The target is ribosome maturation factor RimP from Ignavibacteriota.

Target sequence: MEKEILKQEIDSIVSQEGFFLIEFILRGDKKQRIIEVYIDGKEAVTSSVCAELSRIIKDKIESEQLIDSNYRLDVSSPGIERPLKFLEQYHKHINRNFEVHYKAGDEKRKIEGKLIRIDGDKLIFEVKPKSAKVPDEYEINFKDINKAKVLISF

Starting nanobody, numbered sequentially along the chain: QVQLVESGGGPVEAGGSLRLSCAASGRTDSIRFMAWFRQAPGKEREFLSVLSFRLGWTSIADSVKGRFTMSRDPAKITVYLQMNGLKPEDTAVYYCAAAAGAVFRGDAWILYNPDWGQGTQVTVSS

The predicted pose of the binder on its target:
Amino acid sequence: MEKEILKQEIDSIVSQEGFFLIEFILRGDKKQRIIEVYIDGKEAVTSSVCAELSRIIKDKIESEQLIDSNYRLDVSSPGIERPLKFLEQYHKHINRNFEVHYKAGDEKRKIEGKLIRIDGDKLIFEVKPKSAKVPDEYEINFKDINKAKVLISF
Amino acid sequence: QVQLVESGGGPVEAGGSLRLSCAASGRTDSIRFMAWFRQAPGKEREFLSVLSFRLGWTSIADSVKGRFTMSRDPAKITVYLQMNGLKPEDTAVYYCAAAAGAVFRGDAWILYNPDWGQGTQVTVSS
Repeated sequence: MEKEILKQEIDSIVSQEGFFLIEFILRGDKKQRIIEVYIDGKEAVTSSVCAELSRIIKDKIESEQLIDSNYRLDVSSPGIERPLKFLEQYHKHINRNFEVHYKAGDEKRKIEGKLIRIDGDKLIFEVKPKSAKVPDEYEINFKDINKAKVLISF
Repeated sequence: QVQLVESGGGPVEAGGSLRLSCAASGRTDSIRFMAWFRQAPGKEREFLSVLSFRLGWTSIADSVKGRFTMSRDPAKITVYLQMNGLKPEDTAVYYCAAAAGAVFRGDAWILYNPDWGQGTQVTVSS
């Protein structure tokens, strides 16, 4: 009850500011609760964005007394290794390499490829087979993706 | 209500620069976002940029990224669109919008119940 109300208020705040709530965790004990809020969006989640969202969320928690104990609030982006949940998250990763698990009919498939384009709800990945001179393009509907994550490159 | 006044439009030669301004007045305390759009003759209105007043972030359309920059006045509810490297295809009426909410959905920013300015004409000659 208390956790669900808190999550709804935070989701509302984050959404109104043009971002997405990725994950909400409430943990800790009576001495101190820990609220972890992971957000993402079309634009980068900077430290400034996190700081301002923290202030807005704290103001809401305190004005409506959504938590009756001491607490710490952490607002951050998910790590780059976390799979993407929303189509809108992909835009800032165009030209990045991905590991994508998706459905092709009844089969589960996996590719590693570079996201080169987004056409509506379709993601176009460039995959270069070892023996090919020209990369193949894979068109994958977002609905068919089970899991996709950006591959870290140095 | 919110009243929006655009200024800074006019003729400019290709390769030139212009800076558009949009000043908001009236009931401005509910404004969380301001944005720039444009509409060329015979075309649909095109999103260019949006700025969050509370969080300070901006988002620029890919078609003008690198050439256009959106900013705000720190002291008043005024936003700017700096347009560099102007091309004849940038010729359009440029509109300012203000809203209490914005969402990125699909591949576009959508403003909730926006107030619009009257627009300012930008004409880029070759």

Nothing here was measured in a lab: the structures are predictions, and each effect was judged from the computed interface.

## Mutant 1: F104L

The CDR3 substitution F104L sent computed binding sharply down. The binder's F104 had rested against target K42, E88 and H91, and with leucine there the complex could not be placed reliably. Leucine is still hydrophobic but smaller and not flat, so it may have filled that space poorly. The starting design remained the running best.

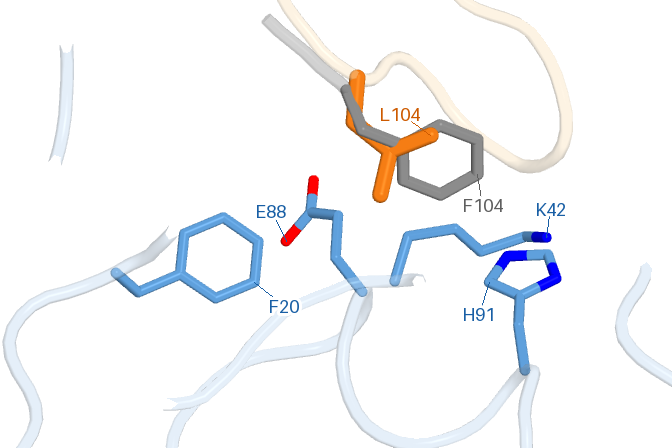
F104L overlaid on the earlier pose, with the old side chain gray, the new one orange, and target F20, K42, E88 and H91 blue. Dashes in these pictures mark polar contacts in a single prediction; the discussion ignores those that don't recur across predictions.

## Mutant 2: T58N and S59Y

With T58N and S59Y together in CDR2, computed binding dropped steeply. Binder T58 had only grazed target E43, whereas S59 had packed against it and formed a hydrogen bond. No dependable pose emerged. A bulky tyrosine plausibly could not reproduce serine's short-range bond, although the two substitutions cannot be separated.

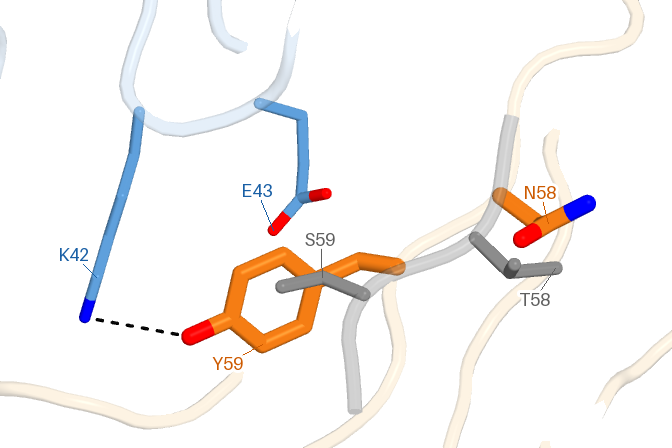
S59Y and T58N with target K42 and E43.

## Mutant 3: F33V and A102G

Pairing F33V in CDR1 with A102G in CDR3 took computed binding far down. Binder F33 had leaned on target E17, and A102 had lightly touched S15, Q16 and G18. The mutant's placement was uncertain. Valine offers less packing surface and glycine makes a loop more flexible, so either could have contributed.

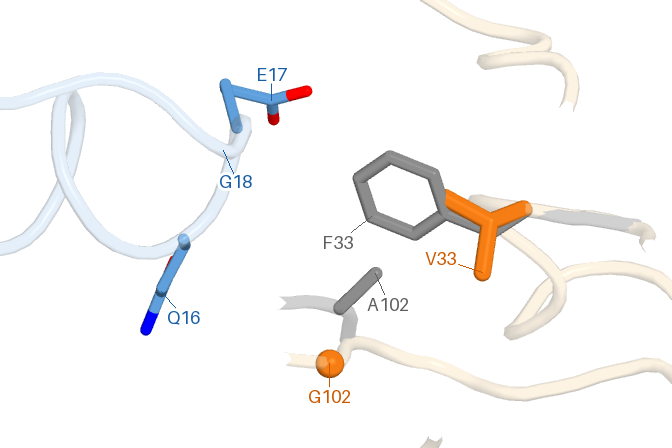
A102G and F33V overlaid on the earlier pose, with target Q16, E17 and G18.

## Mutant 4: S59I and D107L

Computed binding went down with S59I and D107L, and the pose was again unreliable. Isoleucine lacks the hydroxyl that let binder S59 bond to target E43. D107, in CDR3, had made no consistent target contact, which makes position 59 the likelier cause without proving it.

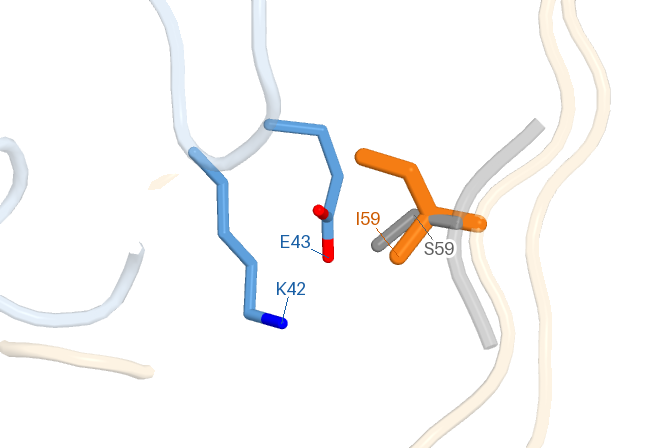
S59I with target K42 and E43.

## Mutant 5: V103R

V103R, in CDR3, raised computed binding and became the running best. Neither valine nor arginine touched the target consistently, though binder R54 gained packing against target E17. Arginine suits a solvent-exposed position better than valine does, but the contacts do not clearly explain the gain.

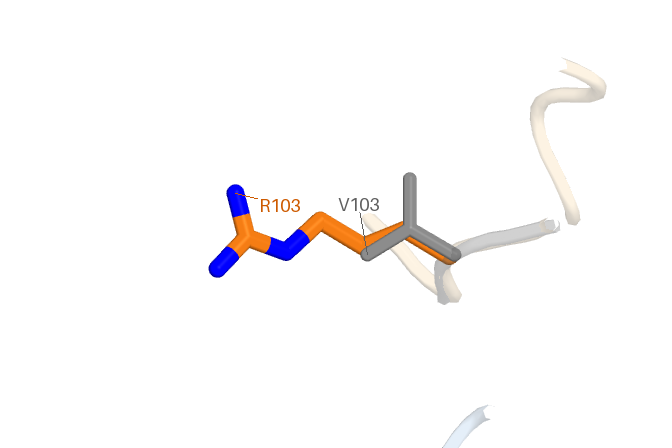
V103R, with no target residue close enough to be drawn.

## Mutant 6: F104D

On the V103R background, F104D brought computed binding down heavily and was not kept. The binder lost the ring that had lain against target K42, E88 and H91, and no trustworthy pose remained. As in mutant 1, this version of the binder seemed to rely on that packing.

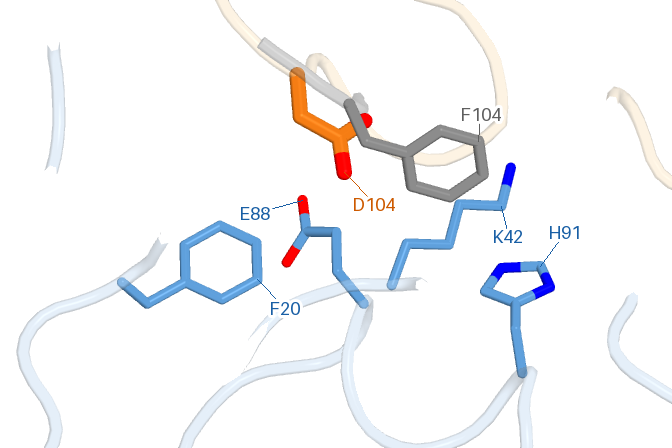
F104D with target F20, K42, E88 and H91.

## Mutant 7: T58S and W109Y

Computed binding went up with T58S in CDR2 and W109Y in CDR3, and both joined the running best. Binder position 58 still only brushed target E43. The smaller Y109 kept tryptophan's packing on target K42 but gave up G18.

Elsewhere, binder W57 now packed against G18, and A102 formed backbone-to-backbone hydrogen bonds with target Q16 and G18. Binder R32 and F33 stopped packing on Q16, and R54 on E17. The smaller side chains may have let the loops settle closer to the target backbone, but neither substitution was tested alone.

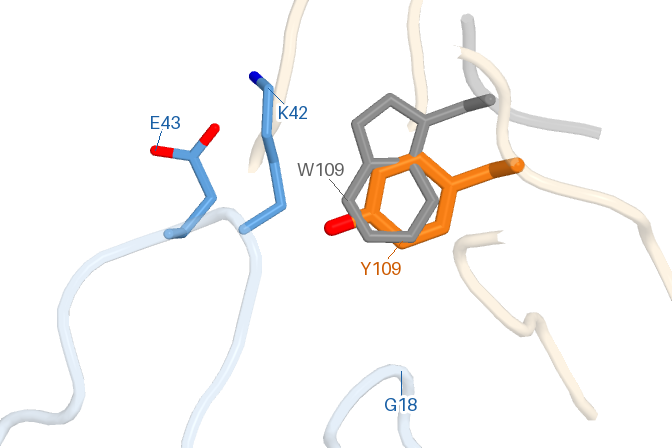
W109Y with target G18, K42 and E43.

## Mutant 8: A102N and R103H

The neighboring CDR3 substitutions A102N and R103H lowered computed binding greatly. Binder N102 kept the backbone bond to target Q16 but lost the one to G18. R103 had been skimming target S15 and G18, while histidine reached only S15. Binder R54 also lost its salt bridge to E17, and W57 its packing on G18. Either substitution may have disturbed the close fit along this stretch.

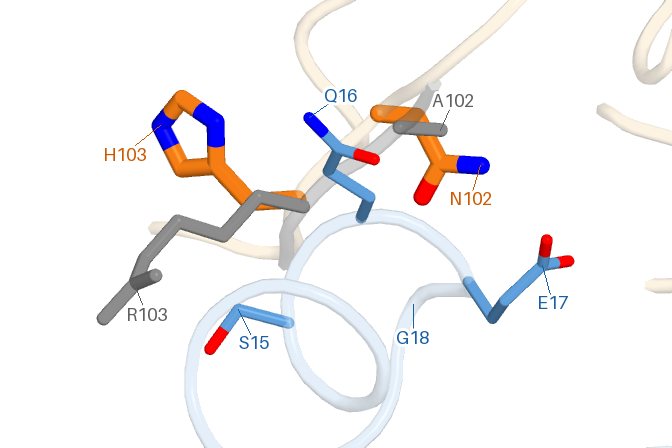
A102N and R103H with target S15, Q16, E17 and G18.

## Mutant 9: G101D

Computed binding fell with G101D in CDR3. Glycine had hardly touched target Q16, whereas aspartate packed against it, as did binder F33. However, binder Y112 lost its contact with Q16, and W57 lost G18. The added side chain seems to have gained contact at its neighbors' expense.

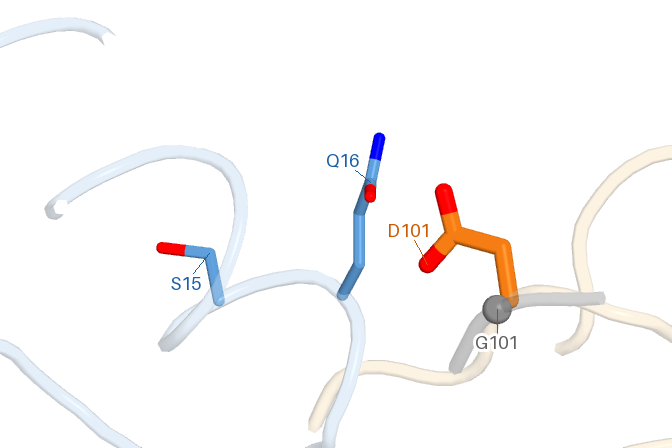
G101D with target S15 and Q16.

## Mutant 10: F104D

Tried again with T58S and W109Y in place, F104D pushed computed binding up and entered the running best. Phenylalanine had packed against target F20, K42, E88 and H91. Aspartate kept the F20 contact and hydrogen-bonded to the backbone of K42, in a target loop. Binder D107 now packed against H91, and W57 against E43.

A carboxylate is a good acceptor for a backbone NH, but only if well aligned. The substitutions from mutant 7 may have supplied that alignment, which would explain the contrast with mutant 6.

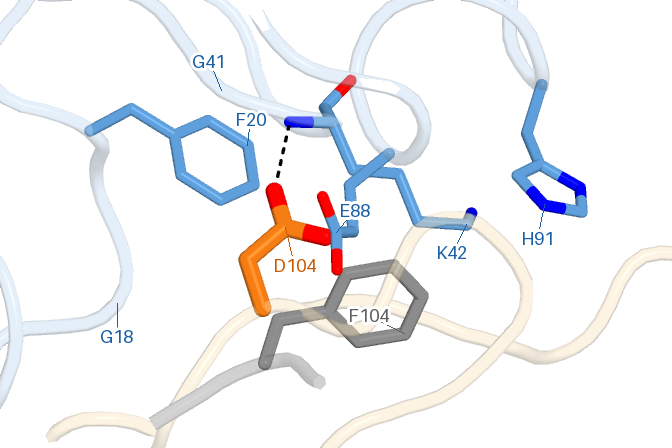
F104D with target G18, F20, G41, K42, E88 and H91.

## Mutant 11: G101Q

G101Q moved computed binding down. Glutamine packed against target Q16, which glycine had only grazed, and binder R32 gained a salt bridge with E17. Yet binder Y112 again lost Q16, and S59 lost a hydrogen bond to target K42. Since both an acidic and a neutral replacement lowered the prediction, glycine's small size or backbone freedom probably mattered more than charge.

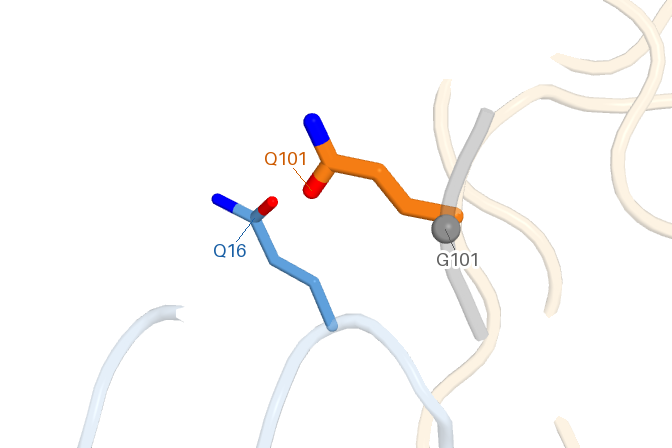
G101Q with target Q16.

## Mutant 12: S59E

S59E alone caused a large fall in computed binding and left no reliable pose. Binder S59 had hydrogen-bonded to both target K42 and E43. Glutamate might seem a match for the lysine, but it is longer, cannot normally donate a hydrogen bond, and would be expected to repel E43.

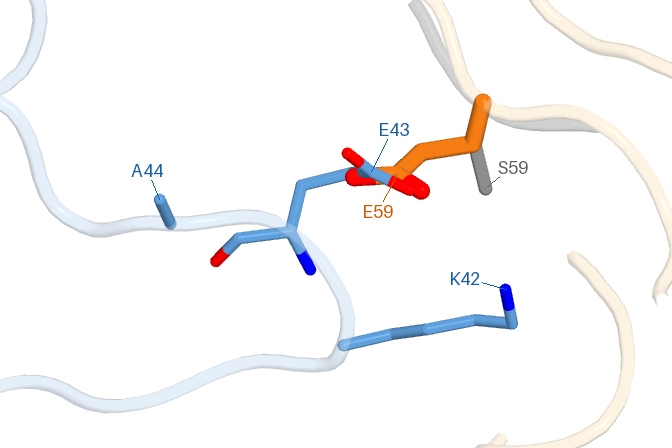
S59E overlaid on the earlier pose, with target K42, E43 and A44.

## Mutant 13: Y112D

Computed binding held about level with Y112D in CDR3, so the running best kept its tyrosine. Packing on target Q16 dwindled to a faint touch, and binder R54 switched its salt bridge from target E17 to E52. The tyrosine contact thus looked dispensable, and its loss alone probably did not explain the G101 results.

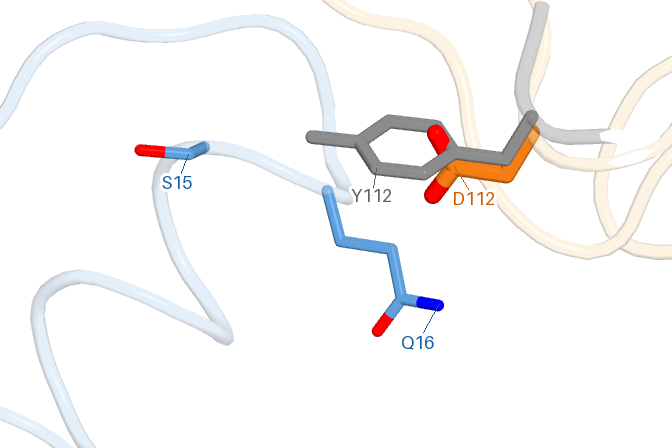
Y112D with target S15 and Q16.

## Mutant 14: R105S

After R105S in CDR3, computed binding went down markedly. Arginine had made only glancing contact with target E88 and H91, and serine retained just the touch on E88. The pose shifted, binder S59 lost its bond to target K42, and framework K65 moved away from that same lysine. Arginine may have helped orient the binder through attraction to E88, though its sparse contacts leave this uncertain.

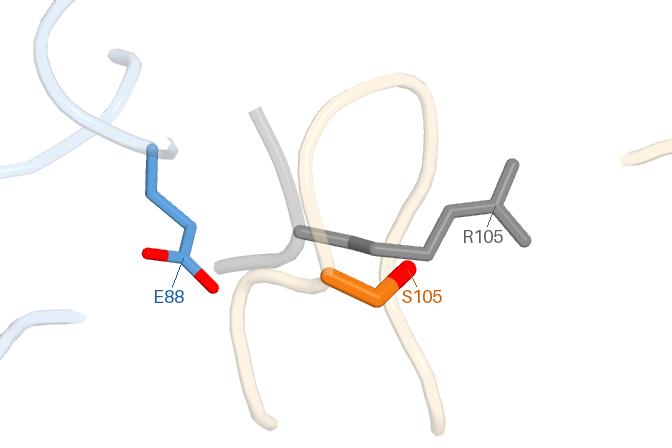
R105S with target E88.

## Mutant 15: S59R and G106S

Combining S59R in CDR2 with G106S in CDR3 drove computed binding far down, with no credible pose. Binder S59 had bonded to target K42 and E43, while G106 had lightly touched K42, E88 and H91. Arginine could be too long here and repel K42, or serine could have restricted the CDR3 loop.

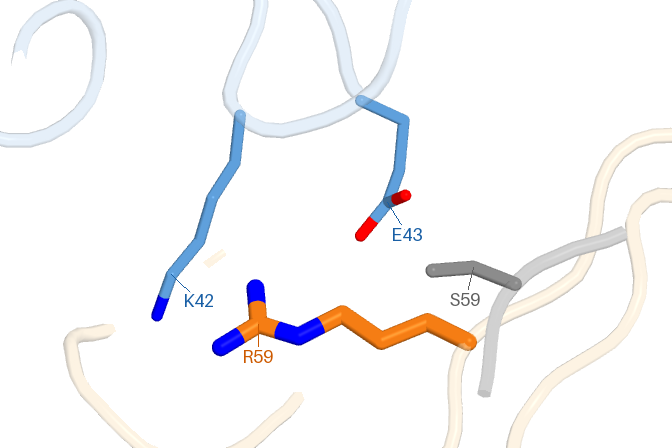
S59R with target K42 and E43.

## The final design

The best design overall was mutant 10, carrying T58S, V103R, F104D and W109Y. Its computed binding was far above that of the start, and its interface was confidently predicted.

Final sequence: QVQLVESGGGPVEAGGSLRLSCAASGRTDSIRFMAWFRQAPGKEREFLSVLSFRLGWSSIADSVKGRFTMSRDPAKITVYLQMNGLKPEDTAVYYCAAAAGARDRGDAYILYNPDWGQGTQVTVSS

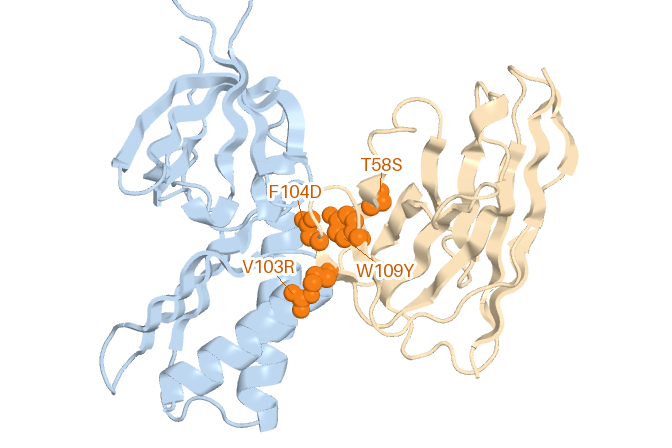
The whole final complex, with the target pale blue, the binder pale orange, and side chains that differ from the start as orange spheres.

## What this target wants

Around target Q16 to F19, where a helix gives way to a loop, the predictions favor a close fit. Binder A102 bonded to the target backbone, helped perhaps by glycine at 101. Target E17 took a salt bridge from R54, a backbone hydrogen bond from W57, and packing from F33 and L55. Hydrophobic L55 also reached target E52 and L53, though positions 54, 55 and 57 were never varied.

At target K42 and E43, the predictions favor a small hydroxyl at binder position 59 and an aromatic ring at 109, with framework D62 adding a salt bridge to K42. Aspartate at 104 was favored only once S58 and Y109 were present. Arginine was preferred at 103 and 105 despite little direct contact, while 112 tolerated aspartate.

The predictions argue against larger side chains at 59 and 101, against shortening R105, and against assuming that a substitution behaves the same in every background.